# Mutating a minibinder against acylphosphatase

The target is acylphosphatase from a Planctomycetaceae bacterium.

Target sequence: MRSIPSMCEPELNSLAREVSYFGHVQGVGFRWTTSRIARRHDVVGNVRNEPDGTVTLRVQGPSAVVQAFLDEIASTMSGYITRVETKGIAFQDDLAGFRIIR

Starting binder sequence: SPLRRLVLEIIERMVELFEAEGFDPFYRLAKQFKEEAKASDDAELDKELLIALMEDAIDEHGAESPSAAAQLRRMIERLQ

In silico complex, binder last:
């Protein structure tokens, strides 16, 4: 019998990324803008303002979709972003939809 | 829906406030949001987005306009 443990197995070609945005990225509609873009890219995850003034994005989906999503954020918000840090993270099966969190 | 009517009402008040205060880029974003929300069928997501935009405006402009920040906070309270 095939068992899919906890429904947490990643899809092939799927990936999860944590992205940290530096710059004048809080107080400019960054979270709102990111969430609107997410509606067009069929990704799941969340975006949060950090106490240190950065914005943290977590995003999961098919690899090409995640890349297109990240590219659109970068293009749209380029005037506010001075540095971006990206790292791979474990696939998180508890993410549903795309949410703004605190 | 009652939630959809409330969200659209508050978007309109937010647009008027951002226009009156001259809050860029928030006035432009709020106008865009107003048009998208009219066509939307997901009032819960629109509520979440509305609160986030108002919170960002408070963060950026609240010190320069405490009256606008207070108005935005009251709008947020009505959505919660």

All structures and binding outcomes here are predicted by computation, and none is measured.

## Around the target's Trp32 helix

Round 1. Predicted affinity after mutating binder Ser40 to Gln turns out lower than for the starting design, which remains the reference. Either side chain only grazes target Arg39 from this loop. Nearby, binder Glu36 stops packing against target Arg36, and binder Leu45 against target Arg39, so the longer side chain may unsettle its neighbours.

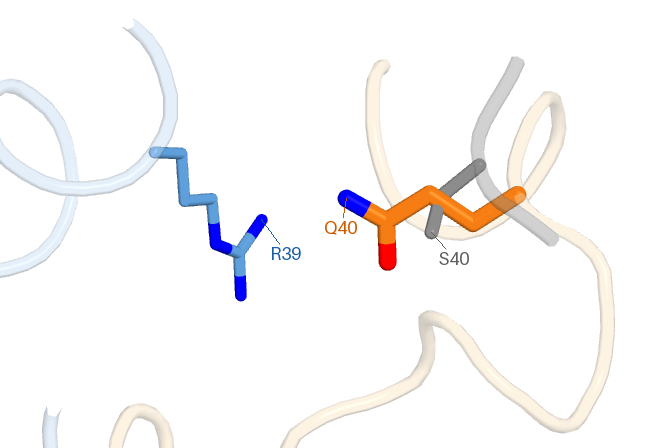
Ser40 to Gln beside target Arg39, with the old side chain in gray, the new one in orange and the target in blue. In every panel, a dashed line is a polar contact in that particular model; the text goes by what most predictions agree on, which may be fewer bonds.

Round 2. The Leu53 to Trp variant has far lower predicted affinity than the reference and is dropped. Leu53, on binder helix 3, rests against target Trp32, whereas the new ring only skims target Gly29. Binder Pro25 gains contact with target Tyr80, but the indole is probably too bulky for the space that leucine fills.

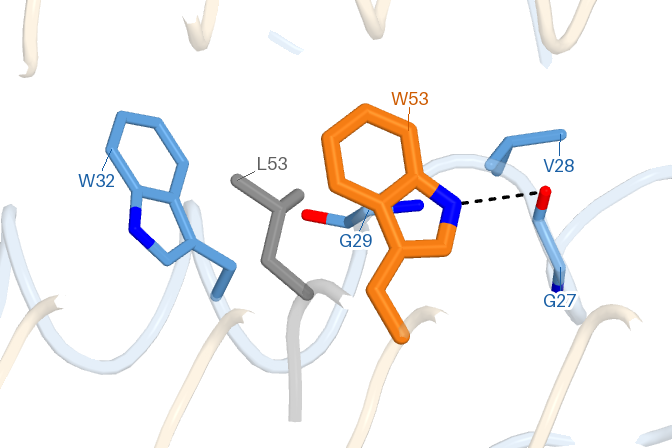
Leu53 to Trp, with target Gly27, Val28, Gly29 and Trp32.

Round 3. The Glu36 to Tyr variant shows poorer modelled binding, so the reference stands. On binder helix 2, Glu36 lies along target Arg36 and forms a salt bridge with it. Tyrosine instead hydrogen-bonds to target Arg39, which loses its salt bridge to binder Asp46. A neutral hydrogen bond seems a poor trade for charge pairing on this arginine-rich helix.

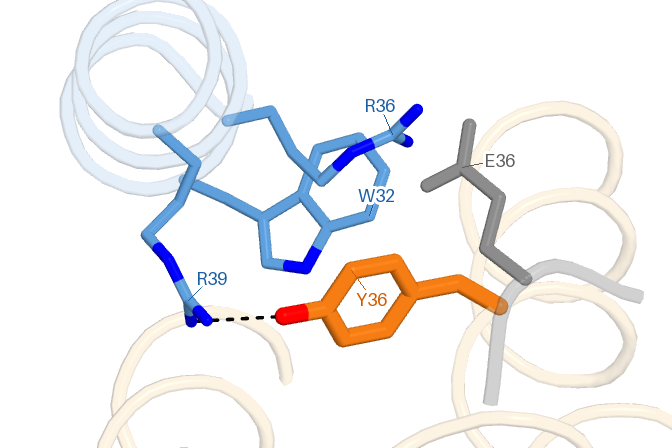
Glu36 to Tyr, with target Trp32, Arg36 and Arg39.

## Along the target's C-terminal segment

Round 4. Gln80 to Glu yields a binder expected to grip the target more firmly than the reference. Glutamine, the binder's last residue, has no lasting target contact, while glutamate forms a salt bridge with target Arg102. Packing also appears between binder Gln32 and target Trp32, binder Glu48 and target Arg99, and binder Ile51 and target Arg102. The added charge may help seat this whole edge. The variant becomes the reference.

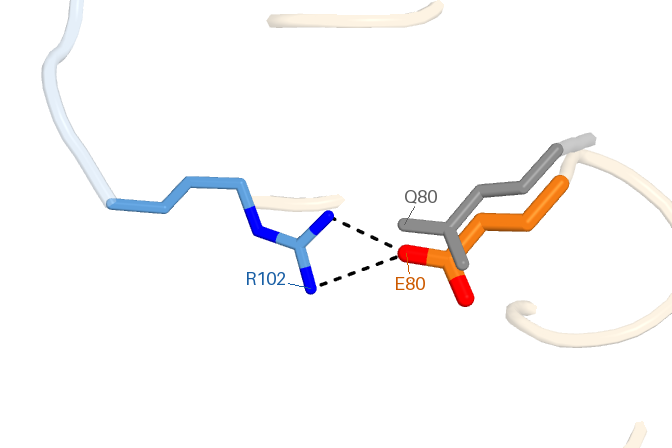
Gln80 to Glu, with target Arg102.

Round 5. Glu48 to Tyr, placed in the reference, shifts predicted binding unfavorably and is not kept. From binder helix 3, Glu48 packs against target Arg99 and Ile100 and pairs with the arginine's charge. Tyrosine merely brushes Ile100, and binder Gln32 comes off target Trp32. Losing the salt bridge and the packing around it is the likely cost.

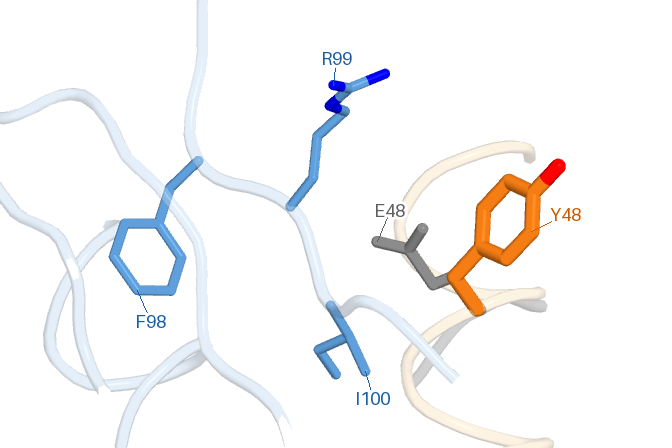
Glu48 to Tyr, with target Phe98, Arg99 and Ile100.

Round 6. The call for Leu45 to Ile is that computed binding is about flat, so the reference keeps leucine. On binder helix 3, Leu45 leans on target Arg39, while isoleucine makes only glancing contact with target Phe98 and Arg99. Binder Ser40 gains a hydrogen bond to target Arg39, but binder Gln32 loses its packing against target Trp32. These changes may cancel.

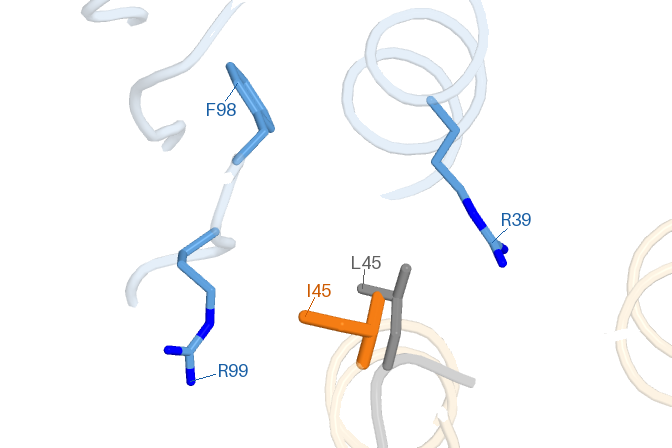
Leu45 to Ile, with target Arg39, Phe98 and Arg99.

## The target's glycine-rich loop and Trp32

Round 7. Predicted affinity following Asp56 to Tyr turns out far lower, and the mutation is discarded. Asp56, on binder helix 3, nestles against target Gly27 and Gly29, hydrogen-bonds to the Gly29 backbone and forms a salt bridge with target Arg31. The variant cannot be placed reliably on the target, so its contacts are unknown. A large ring plausibly does not fit so near the loop's backbone.

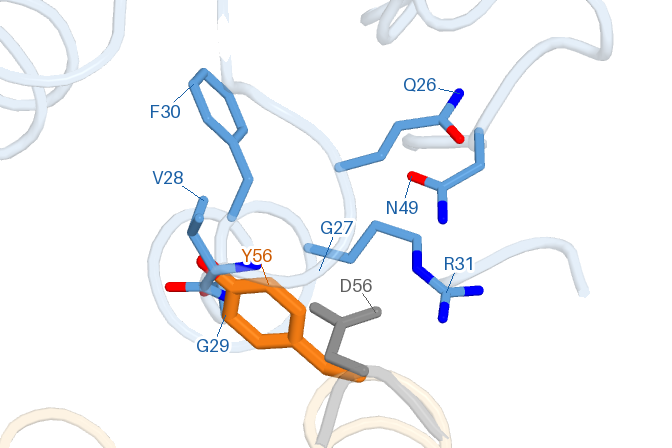
Asp56 to Tyr laid onto the reference pose, with target residues including Gly27, Gly29 and Arg31.

Round 8. The Gln32 to Ile variant has higher predicted affinity than the reference and replaces it. On binder helix 2, glutamine touches target Trp32 and Arg36, while isoleucine packs against the tryptophan alone. Binder Ser40 also gains a hydrogen bond to target Arg39. A branched hydrocarbon probably suits the indole surface better than a polar amide does.

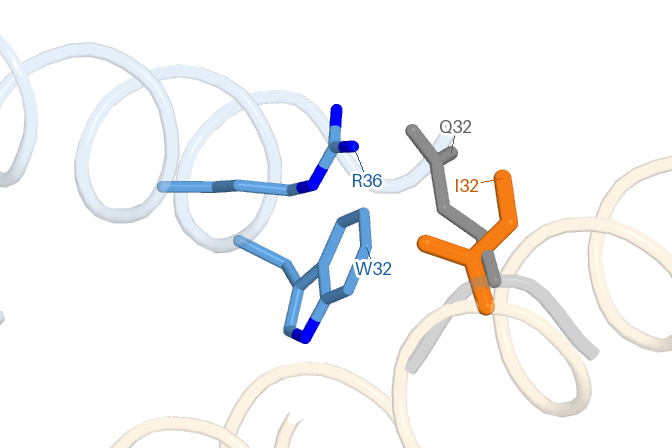
Binder Gln32 to Ile, with target Trp32 and Arg36.

Round 9. The Phe33 to Ala variant shows essentially unchanged binding in the model and is not adopted. Both residues contact target Trp32 from binder helix 2. Binder Glu48 gains packing against target Ile100, and binder Ser40 loses its hydrogen bond to target Arg39. The phenyl ring appears dispensable, perhaps because other binder side chains already surround the tryptophan.

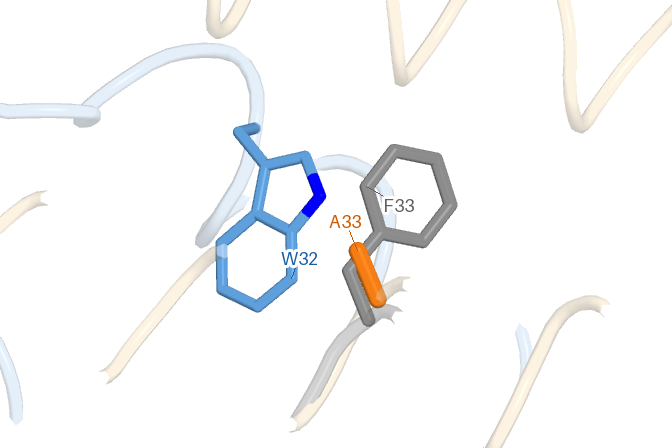
Phe33 to Ala, with target Trp32.

## Across the binder's three helices

Round 10. Ile10 to Arg yields a binder predicted to grip far less firmly than the reference, so isoleucine stays. Ile10, on binder helix 1, makes no persistent target contact, and the variant has no dependable bound arrangement. Interface contacts do not explain the result. One possibility is that a charge here disrupts the hydrophobic packing between the binder's helices.

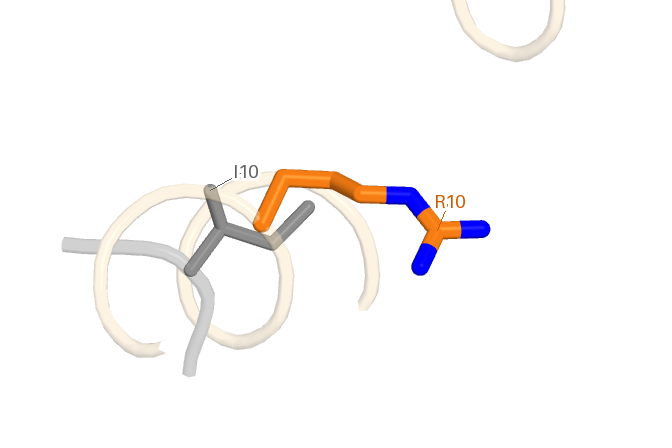
Ile10 to Arg, with no target residue near enough to draw.

Round 11. Glu55 to Asp, placed in the reference, shifts computed binding unfavorably and is set aside. Glu55, on binder helix 3, forms salt bridges with target Arg31 and Arg102 and also packs against the latter. Aspartate keeps only the bridge to Arg102. It has the same charge but is one methylene shorter, which suggests that reach matters here.

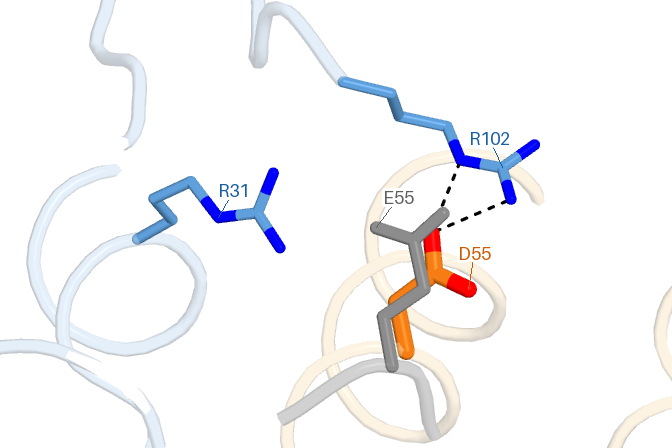
Glu55 to Asp, with target Arg31 and Arg102.

Round 12. For Phe33 to Tyr, the call is roughly flat predicted binding, and the reference is unchanged. Tyrosine sits against target Trp32 as phenylalanine does, and its hydroxyl finds no new target partner. Taken with the alanine result, this suggests a tolerant position on binder helix 2.

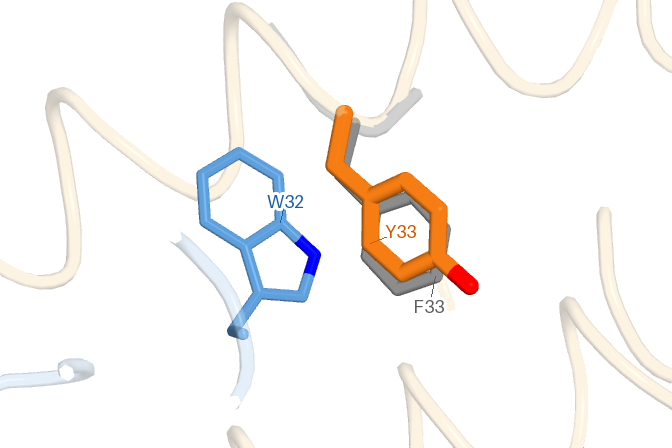
Phe33 to Tyr, with target Trp32.

Round 13. Predicted affinity following Leu45 to Ile, now in a reference carrying Ile32, turns out higher, and the mutation is carried forward. This helix 3 position exchanges packing against target Arg39 for light contact with target Arg39, Phe98 and Arg99, while binder Glu48 gains packing against target Ile100. Unlike in round 6, binder residue 32 holds its contact with target Trp32. That residue is the only sequence difference between the two backgrounds, so the benefit appears to depend on Ile32.

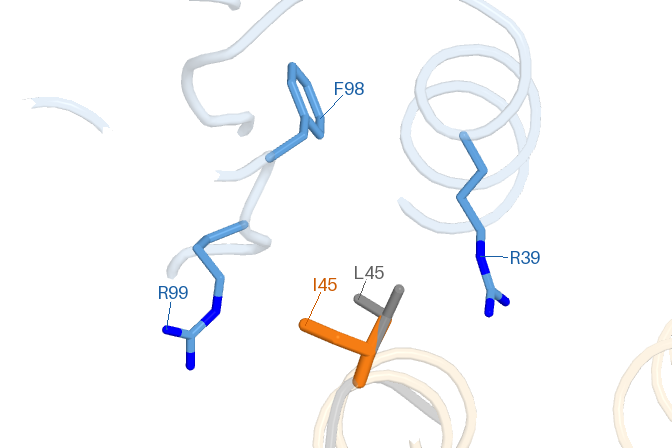
Leu45 to Ile, with target Arg39, Phe98 and Arg99.

## Polar contacts with the target's arginines

Round 14. The Asp56 to Leu variant has modelled affinity similar to the reference and is not taken up. Aspartate's contacts with the target's glycine-rich loop and Arg31 give way to leucine packing against target Trp32 and Ile100, and the binder shifts position. Binder Pro25 meets target Val28, while binder Leu49 gains a backbone hydrogen bond with target Trp32 and contact with target Ser35. Binder Phe26, Ile32 and Glu36 lose their packing against target Val28, Trp32 and Arg36, respectively. The new arrangement seems to compensate, so a charge at position 56 is not essential in these predictions.

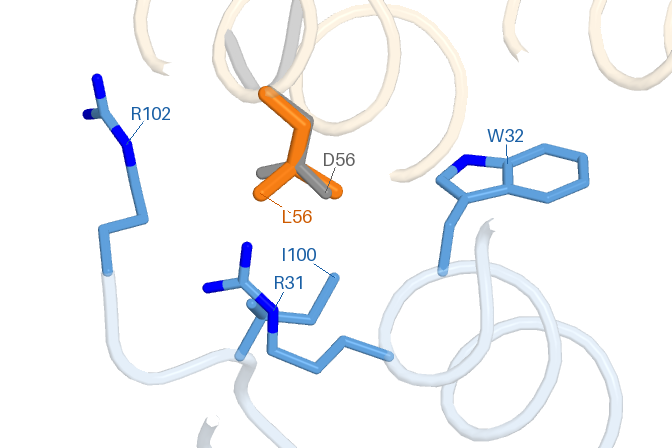
Asp56 to Leu, with the old binder laid onto the new pose beside target Arg31, Trp32, Ile100 and Arg102.

Round 15. The Ser40 to Asp variant shows much poorer predicted binding and is rejected. In this reference, the binder's loop serine hydrogen-bonds to target Arg39, whereas aspartate finds no stable partner. Binder Glu36 stops packing against target Arg36, and binder Glu48 loses both its packing and its salt bridge with target Arg99. An acid might seem suited to a nearby arginine, but it may distort the loop or repel the binder's other acids.

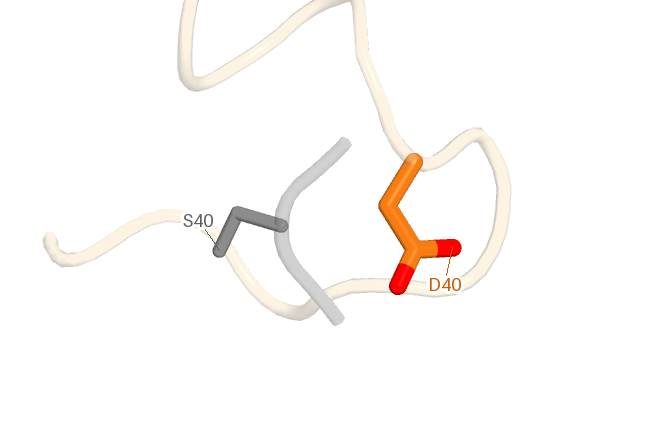
Ser40 to Asp, with the old binder laid onto the new pose and no target residue near enough to draw.

Round 16. Glu48 to Arg yields a binder expected to hold the target far less firmly, so the reference stands. Glu48, on binder helix 3, packs against target Arg99 and Ile100, with a salt bridge to the former and a hydrogen bond to the latter's backbone. Arginine keeps none of this. Binder Ser40 and Glu60 also lose hydrogen bonds to target Arg39 and His24, respectively, and binder Ile51 leaves target Arg102. Charge repulsion could explain why the drop is larger than with neutral tyrosine.

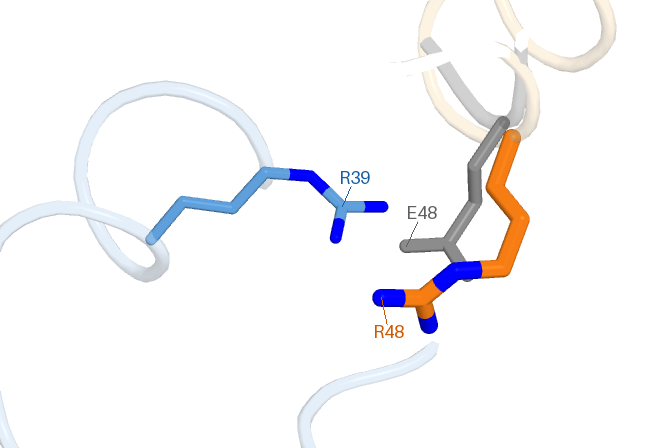
Glu48 to Arg, with the old binder laid onto the new pose beside target Arg39.

## The whole interface

The best design is the round 13 variant, which carries Gln32 to Ile, Leu45 to Ile and Gln80 to Glu. It is predicted to bind far better than the starting design, and its interface is modelled with confidence.

Final binder sequence: SPLRRLVLEIIERMVELFEAEGFDPFYRLAKIFKEEAKASDDAEIDKELLIALMEDAIDEHGAESPSAAAQLRRMIERLE

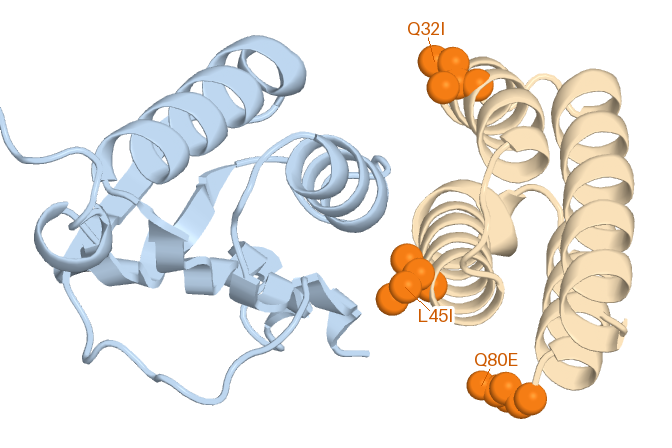
The final complex, with the target in pale blue, the binder in pale orange and the side chains that differ from the start as orange spheres.

The predictions favor a hydrophobic patch around target Trp32, made here by binder Leu29, Ile32, Phe33, Leu49 and Leu53. Within it, isoleucine is preferred to glutamine at 32 and leucine to tryptophan at 53, while 33 accepts alanine or tyrosine. Isoleucine at binder position 45 helps only once Ile32 is present.

Around that patch, they favor acids placed to reach the target's arginines: binder Glu36 for Arg36, Glu48 for Arg99, Glu55 for Arg31 and Arg102, and Glu80 for Arg102. Target Arg39 is met by binder Asp46, which is untested, and by Ser40, where a small neutral hydroxyl fares best of the side chains tried. Binder Asp56 suits the target's glycine-rich loop, although leucine does about as well in a shifted pose.

On the binder, the predictions argue against bulky aromatics at 53 or 56, tyrosine at 36 or 48, a positive charge at 48, a shorter acid at 55, and glutamine or aspartate at 40. They also disfavor arginine at 10, even though that position lies away from the target.